Antibody substitutions against a fungal peptidylprolyl isomerase

The target is a peptidylprolyl isomerase from Dikarya, or possibly one domain of it: MRFTSLLCGVIGATVVFAKLNPEDLLDVGEVGIEITKQIPIDECKIKASNGDTVVVHYTGKLEESDEVFDSSYEREKPLTFQLGVGQVIRGWDLGLLGMCVGEERTLTIPSGYGYGTRGIPGLIPGDATLVFDVKLINAVNKN

The starting binder is an antibody Fv: VH: EVQLVESGGGLVQPGGSLRLSCAASGFFSDLSYTHWVRQAPGKGLEWVASILESLGIKYYADSVKGRFTISADTSKNTAYLQMNSLRAEDTAVYYCAREADGGILRYWGQGTLVTVSS VL: DIQMTQSPSSLSASVGDRVTITCRASQSIRYFLAWYQQKPGKAPKLLIYSVPVLHSGVPSRFSGSRSGTDFTLTISSLQPEDFATYYCQQGYSFTLTFGQGTKVEIK

This is the structural model for those sequences.
């Protein structure tokens, strides 16, 4: 029940997968997006878009084990990067699109949008599904 | 704008050494790989080495193992390729490239030419 | 190492032609296959990744497909700016490998 409710409002990436073999769709899948803190429409001044500079706080964990492998809170410093240009994993470039400043999301990222079959040795196993809690602190649009 | 700039190429005699640098401007994830890919004149692309910079985990092509060393200084956002015991067949343009996911080389530098000739 | 066998090594074509380039992996690499375009004197550019996914800004005349360990890059209607060399590359293993390249020349 809760899992089903958490999937409401998820924005699928189905168009991106139109030409994949059916076998590969299970491995790549869609990025799961759950909005965990919504910003009222009249308070959403800026939505994150491709090319924007964004500032986020996040916690990343392995779906299977719930083990945290990375967190910007641990470093007490938010992460700043350009969205949509491959500075981060593909699941983030897709999953952060359209966030209002102050919005929070939980992203469920299949390995094809994360670290693939290689993983990160000693940290993220191959073929791992990743779960990120992300808070958008700021965004600077490129008009 | 994200840019990668290689430097350190030049002319060297067989058996000599060179150190290449790849300076990145802009941010990349701490869990990003930096790669060196080379291209001999008139030939195809050949992967040479990679490093996962935050953890210092390194991989090498068999053709360079034991002779080349990849390294990085994350405080300078710069990766290096130390090339020792150079051979004529190491003559190539050397590109650095950055990956964020799945072995995909999304960003490439302009390349730096290494010529190994007596 | 995973060998990537690319064919043809070169082809001549005219503007408007349909061009097909094939890449075969020596073992399963699932969907971890990328295509790059390289023009003379320039660095390669990412064209397609994860088999059919177009990189941002890549025209829709480019497409990628997979059947088992065989991968195909198709240009549905060749344009003047498409004359270049194309490379496939597997990202499945820690040791990356490229195909030998296919030079697409103007007829």
């Amino acid at each position: 029940m809760r899992f089903t409710s958490l999937l409401c409002g998820v924005i699928g990436a189905t168009v991106v997968f139109a030409k994949l073999n059916p076998e590969d769709l299970l491995d790549v899948g869609e990025v799961g997006i759950e909005i965990t803190k919504q910003i009222p429409i009249d308070e959403c001044k800026i939505k994150a878009s491709n090319g924007d500079t964004v500032v986020v706080h996040y916690t990343g964990k392995l779906e299977e084990s719930d083990e945290v492998f990375d967190s910007s809170y641990e470093r007490e410093k938010p992460l700043t990067f350009q969205l949509g240009v491959g500075q981060v994993i593909r699941g983030w470039d897709l999953g952060l699109l359209g966030m209002c400043v102050g919005e929070e999301r939980t992203l469920t990222i299949p390995s094809g949008y994360g670290y693939g079959t290689r993983g990160i040795p000693g940290l993220i196993p191959g073929d791992a599904t990743l779960v990120f809690d992300v808070k958008l602190i700021n965004a600077v649009n490129k008009n | 704008e994200v840019q990668l700039v290689e430097s350190g190429g030049g002319l060297v005699q067989p058996g000599g050494s060179l150190r290449l640098s790849c300076a990145a401007s802009g941010f990349f994830s701490d869990l990003s790989y930096t790669h060196w890919v080379r291209q001999a004149p008139g030939k195809g692309l050949e992967w040479v080495a990679s490093i996962l910079e935050s953890l210092g985990i390194k991989y090498y092509a068999d053709s360079v193992k034991g002779r080349f060393t990849i390294s990085a200084d994350t405080s300078k956002n710069t990766a290096y390729l130390q090339m020792n015991s150079l051979r004529a067949e190491d003559t190539a343009v050397y590109y650095c490239a950055r990956e964020a996911d799945g072995g995909i080389l999304r960003y490439w530098g302009q390349g730096t030419l290494v010529t190994v000739s007596s | 190492d995973i060998q990537m066998t690319q064919s043809p090594s070169s082809l001549s074509a005219s503007v408007g032609d349909r061009v097909t380039i094939t890449c075969r992996a020596s073992q399963s690499i699932r969907y971890f296959l990328a295509w790059y375009q390289q023009k003379p004197g320039k660095a390669p550019k990412l064209l397609i990744y994860s088999v059919p996914v177009l990189h941002s800004g890549v025209p829709s005349r480019f497409s990628g497909s997979r059947s088992g360990t065989d991968f195909t890059l198709t240009i549905s209607s060749l344009q003047p700016e498409d004359f270049a060399t194309y490379y496939c590359q597997q990202g499945y293993s820690f040791t990356l490998t490229f195909g030998q390249g296919t030079k697409v020349e103007i007829k």

Numbering is sequential along each chain. Antibody residues are marked heavy or light, and all others belong to the target. All structures and outcomes here are computed, and none has been measured.

The site is largely made of loops, flanked by helices and strands. The heavy chain covers Leu79, Phe81, the stretch from Val85 to Arg90, and a hydrophobic patch of Tyr115, Ile120, Pro121 and Leu123, while heavy Glu99 forms a salt bridge with Arg118. The light chain meets the loop around Thr117 and an acidic region that includes Glu23, Asp24 and Asp27. Each design is made from the incumbent, the best design so far, and compared with it.

Light Y31P/F94T leaves predicted affinity about the same. In CDR-L1, light Tyr31 hydrogen bonds to the backbone of Asp27 and Gly112, whereas proline only packs, against Asp24, Asp27 and Val28. In CDR-L3, light Thr94 keeps the phenylalanine's contact with Arg118 but loses Pro121. Neither ring appears essential, although opposing effects could cancel. The starting design remains the incumbent.

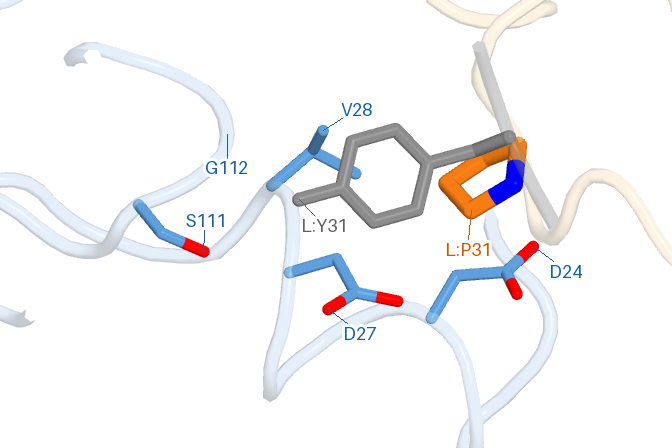
Light Y31P beside Asp24, Asp27, Val28 and Gly112, with the old side chain gray, the new one orange and target residues blue. The close-ups each come from a single predicted structure, whose polar contacts are dashed; the discussion ignores those that don't recur across predictions.

With heavy D30R, predicted affinity increases. The aspartate in CDR-H1 only grazes Arg75, but arginine forms a salt bridge with Asp70. That pairing plausibly outweighs both the nearby positive charge of Arg75 and the loss of backbone hydrogen bonds elsewhere. This design becomes the incumbent.

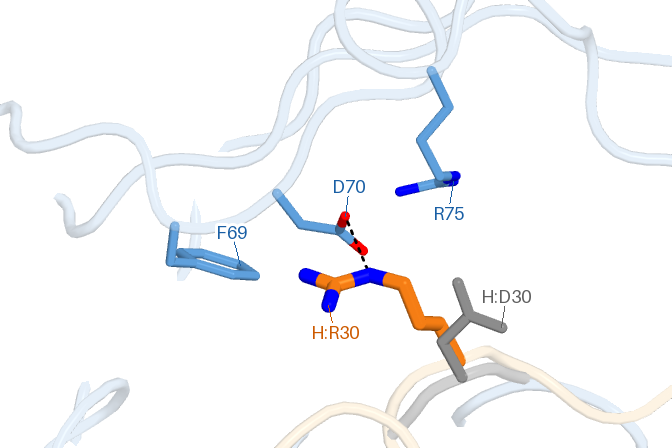
Heavy D30R with Phe69, Asp70 and Arg75.

Heavy R30M makes the modelled interaction weaker. Methionine is also long and flexible, but it is neutral, so the bridge to Asp70 disappears and only a faint contact with Arg75 remains. Charge, more than length, seems to be what helps here. Heavy Arg30 stays.

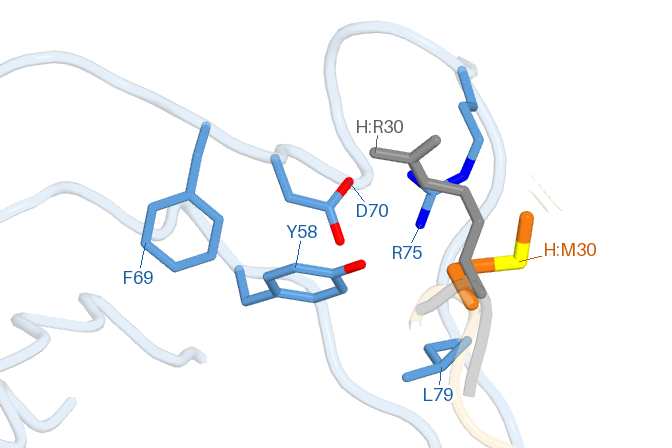
Heavy R30M near Phe69, Asp70 and Arg75.

Heavy A100L is expected to be a much weaker binder. The alanine in CDR-H3 rests against Val88, and with leucine the complex cannot be modelled reliably. There are no trustworthy new contacts to read, but a reasonable inference is that the space fits a methyl group and little more. Alanine is retained.

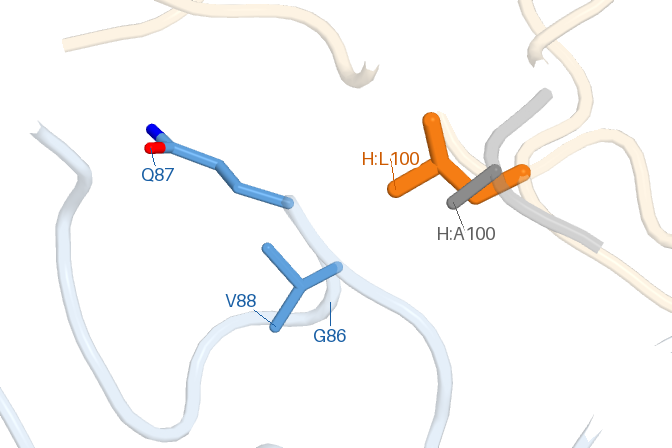
Heavy A100L beside Gly86, Gln87 and Val88.

Light F32Y is computed to be favorable. The phenylalanine in CDR-L1 lies against Gly116 and Thr117. Tyrosine still packs on Thr117 and adds a hydrogen bond to its backbone. An exposed loop backbone offers polar partners, which probably explains why a hydroxyl on the ring helps. The substitution joins the incumbent.

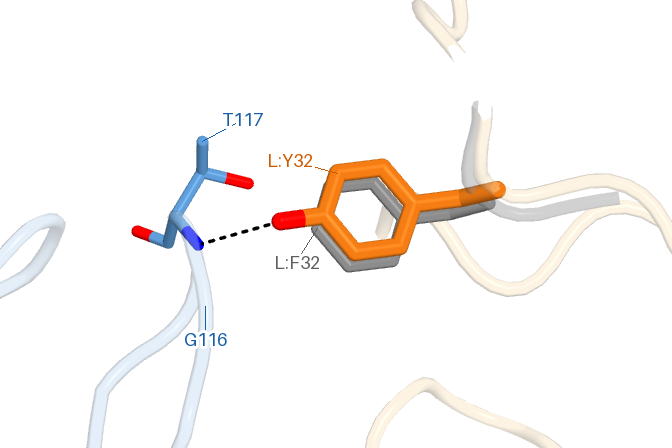
Light F32Y with Gly116 and Thr117.

With heavy R30E/light L96W, the modelled interface deteriorates sharply, and no reliable binding arrangement emerges. Glutamate would put a negative charge where heavy Arg30 pairs with Asp70. Tryptophan adds bulk in CDR-L3, where light Leu96 only brushes Arg118. Either could be responsible, and neither is kept.

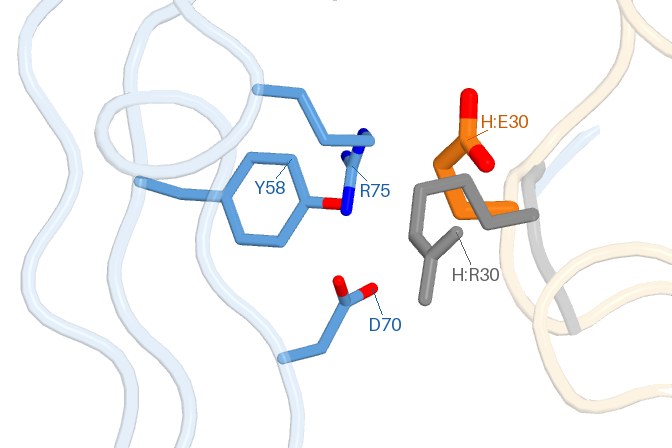
Heavy R30E near Tyr58, Asp70 and Arg75.

Predicted affinity increases with heavy Y33W. The tyrosine in CDR-H1 skims the loop from Arg118 to Pro121, and tryptophan likewise makes only faint contact, with Arg118 and Ile120. Elsewhere, heavy Leu55 gains packing on Leu123 and light Tyr31 on Asp27. The ring's own contacts do not explain the gain, though it may help position its neighbors. This is the new incumbent.

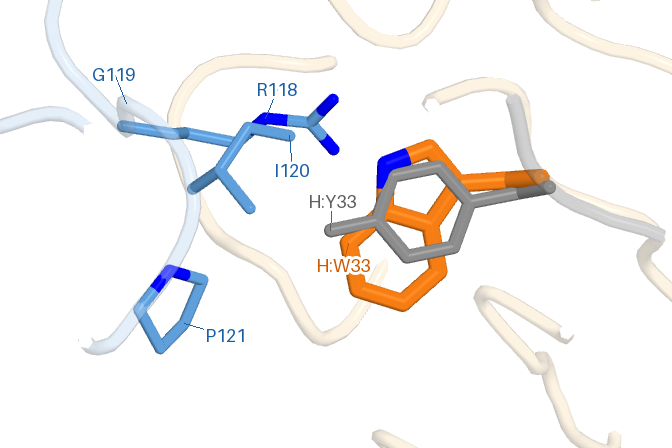
Heavy Y33W beside Arg118, Gly119, Ile120 and Pro121.

Heavy F27Y/light Y49F leaves the modelled interaction essentially unchanged. In CDR-H1, heavy Phe27 packs on Thr80 in the incumbent, and tyrosine extends that to Leu79 and Phe81. At light framework position 49, either ring lies against Arg90. Both positions keep an aromatic surface, and the new heavy hydroxyl finds no hydrogen bond to the target. The incumbent stands.

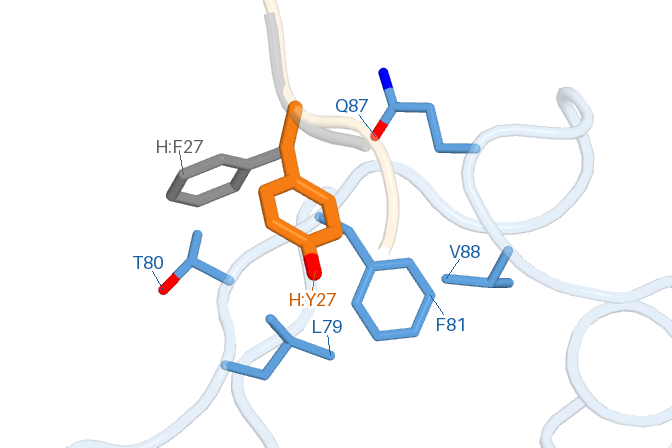
Heavy F27Y with Leu79, Thr80 and Phe81.

Light Y31L/F94Q is expected to be a stronger binder. Light Leu31 keeps packing on Asp27, while giving up the tyrosine's hydrogen bond to it and its contact with Asp24. Light Gln94 loses Pro121 but packs on Arg118 and hydrogen bonds to both its backbone and side chain. An amide suits that polar partner and is an attractive explanation, though neither substitution is tested alone. Light Tyr32 also shifts, losing its Thr117 hydrogen bond and packing on Asp27. Both substitutions are carried forward.

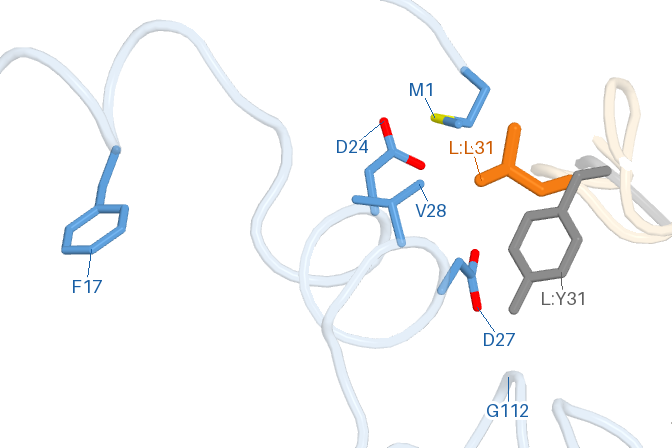
Light Y31L near Asp24, Asp27 and Val28.

Heavy A100P is computed to be unfavorable. Proline packs on Gln87 where alanine packed on Val88, and neighboring heavy Asp101 loses its packing on Arg90. Proline both adds bulk and restricts the backbone, so together with the leucine result this suggests that CDR-H3 fits closely here. Alanine stays.

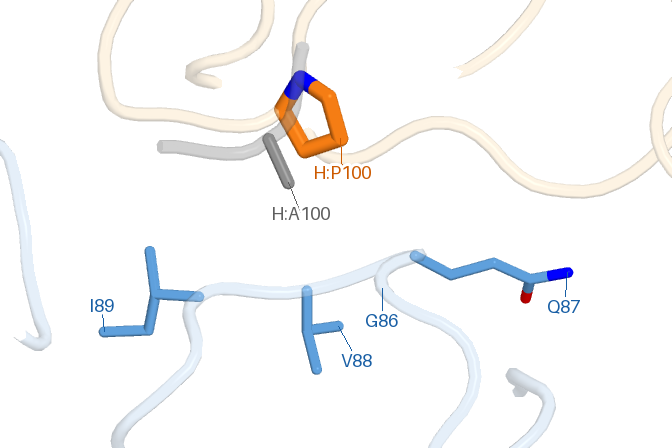
Heavy A100P beside Gln87, Val88 and Ile89.

With heavy R30D/light Y32F, predicted affinity decreases greatly. Both positions revert to their starting residues. Heavy Asp30 has no stable target contact, so the Asp70 salt bridge is gone. Light Phe32 still covers Gly116 and Thr117 but loses the packing and hydrogen bond that tyrosine now makes with Asp27. This agrees with the earlier single substitutions, and the incumbent is unchanged.

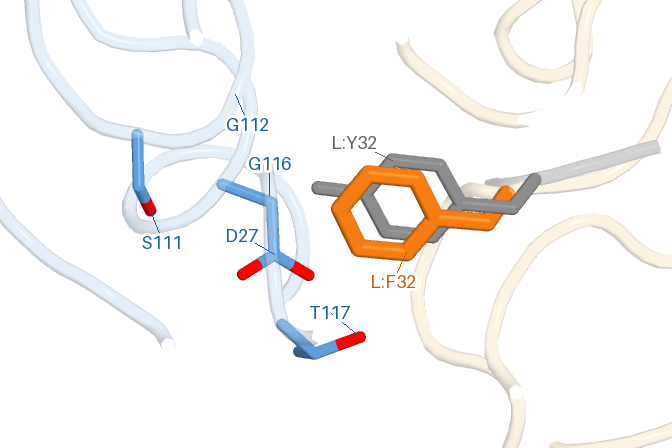
Light Y32F with Asp27, Gly116 and Thr117.

The modelled interaction gets weaker with light L31P/Y32N. Proline only grazes Asp24 and Asp27, where leucine packed on Asp27. Asparagine hydrogen bonds to Thr117 but loses the tyrosine's bond to Asp27 and its broad packing. A small polar group may be a poor replacement for the ring, although proline could share the blame. Neither is adopted.

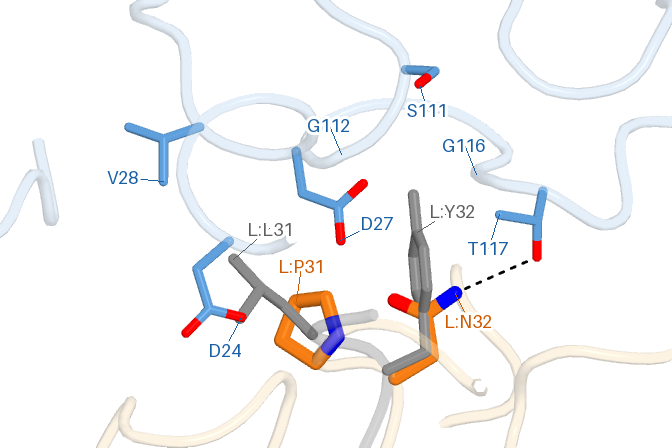
Light L31P/Y32N near Asp24, Asp27, Gly116 and Thr117.

Heavy W33D is computed to be strongly unfavorable, and the antibody can no longer be placed on the target with confidence. Tryptophan makes only faint contact with Arg118 and Ile120, yet a nearby arginine is evidently not enough to make aspartate welcome. The ring may support the binding loops, or a charge may be costly beside hydrophobic Ile120. Tryptophan remains.

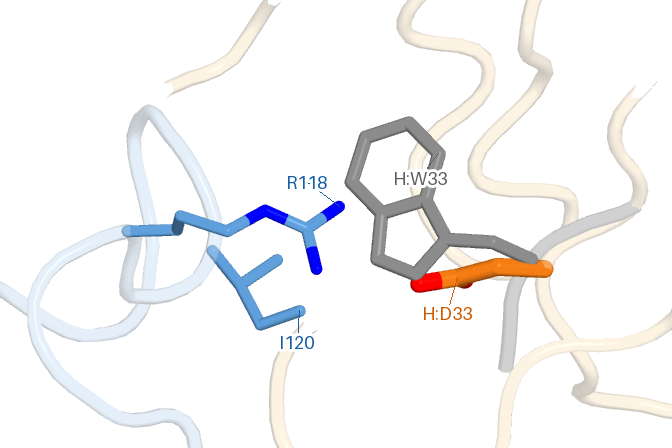
Heavy W33D, laid onto the earlier design's pose, with Arg118 and Ile120.

With light L31I/G91S, the modelled interface improves. Isoleucine packs on Asp27 as leucine did, and serine in CDR-L3, like glycine, only skims Thr117 and Arg118. Elsewhere, light Ser93 gains a backbone hydrogen bond to Arg118, and light Val53 packs on Arg90 as heavy Asp101 releases it. A subtle repositioning may be responsible, but the contacts single out neither substitution. The pair enters the incumbent.

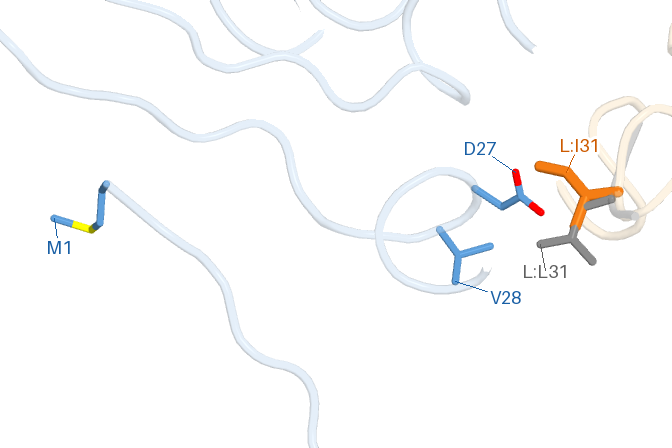
Light L31I beside Asp27 and Val28.

Predicted affinity decreases with heavy Y59R/light Y32S. In CDR-H2, heavy Tyr59 packs on Pro121, a common ring-to-proline pairing that arginine scarcely reproduces. Light Ser32 only brushes Thr117, abandoning Asp27, Gly112 and Gly116. The salt bridge from heavy Glu99 to Arg118 is also lost. Either missing ring could contribute, and both tyrosines stay.

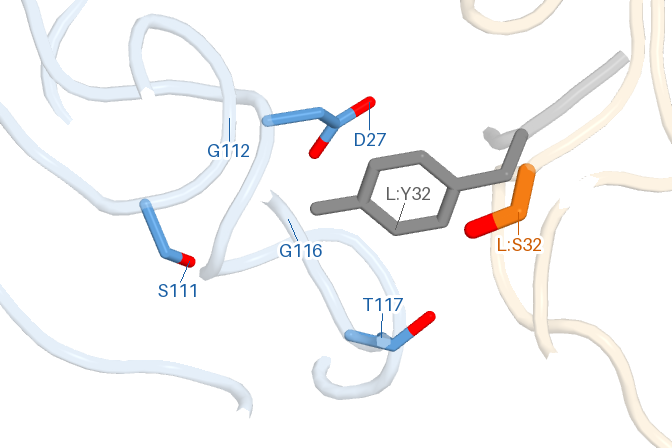
Light Y32S with Asp27, Gly112, Gly116 and Thr117.

Heavy D101G leaves predicted affinity roughly level. The aspartate in CDR-H3 packs on Ile89, while glycine sits loosely near Ile89, Gly114 and Tyr115. The carboxylate has no salt bridge with the target to lose, which may explain the tolerance. The incumbent is retained.

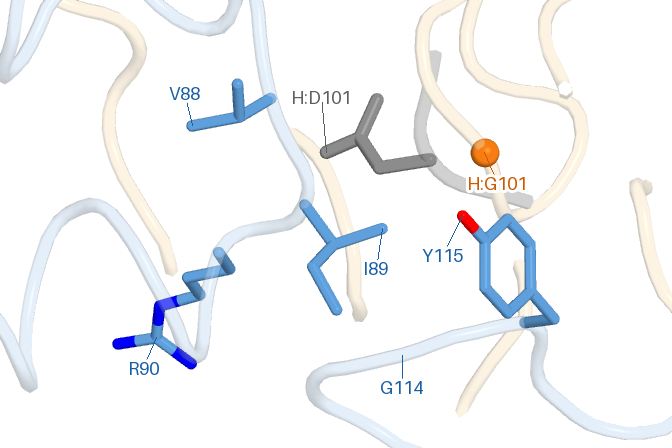
Heavy D101G near Ile89, Gly114 and Tyr115.

The best design overall carries heavy D30R/Y33W and light Y31I/F32Y/G91S/F94Q. Its interface is modelled with confidence, and it is expected to be a much stronger binder than the start: VH: EVQLVESGGGLVQPGGSLRLSCAASGFFSRLSWTHWVRQAPGKGLEWVASILESLGIKYYADSVKGRFTISADTSKNTAYLQMNSLRAEDTAVYYCAREADGGILRYWGQGTLVTVSS VL: DIQMTQSPSSLSASVGDRVTITCRASQSIRIYLAWYQQKPGKAPKLLIYSVPVLHSGVPSRFSGSRSGTDFTLTISSLQPEDFATYYCQQSYSQTLTFGQGTKVEIK

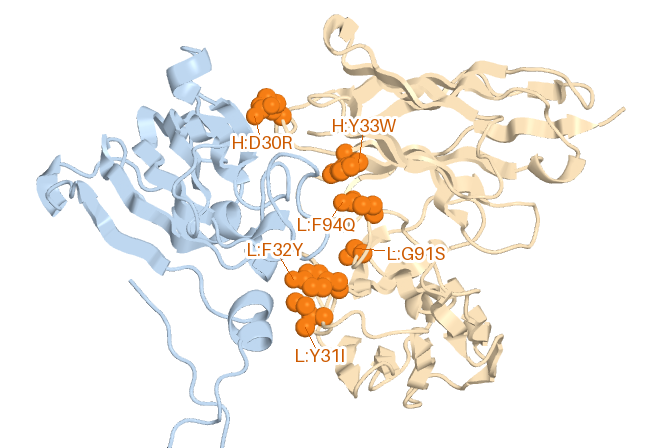
The whole final complex, with the target pale blue, the binder pale orange and side chains that differ from the start as orange spheres.

The predictions favor a positive side chain at heavy 30 to pair with Asp70, tryptophan at heavy 33 beside Arg118 and Ile120, and alanine at heavy 100 against Val88. At light 32 they favor tyrosine, whose ring covers the Gly116 and Thr117 backbone while its hydroxyl finds a polar partner. Glutamine at light 94 to engage Arg118, an aliphatic residue at light 31 against Asp27, and serine at light 91 are supported only in combinations.

Around these positions, the best design keeps heavy Glu99 paired with Arg118, heavy Phe27 on Leu79 and Phe81, and heavy Leu31, Leu52, Leu55, Ile57 and Tyr59 over the hydrophobic patch around Ile120 and Pro121. Heavy 101 appears to tolerate losing its side chain. The predictions argue against methionine or an acid at heavy 30, aspartate at heavy 33, leucine or proline at heavy 100 and, from paired substitutions only, small polar residues at light 32.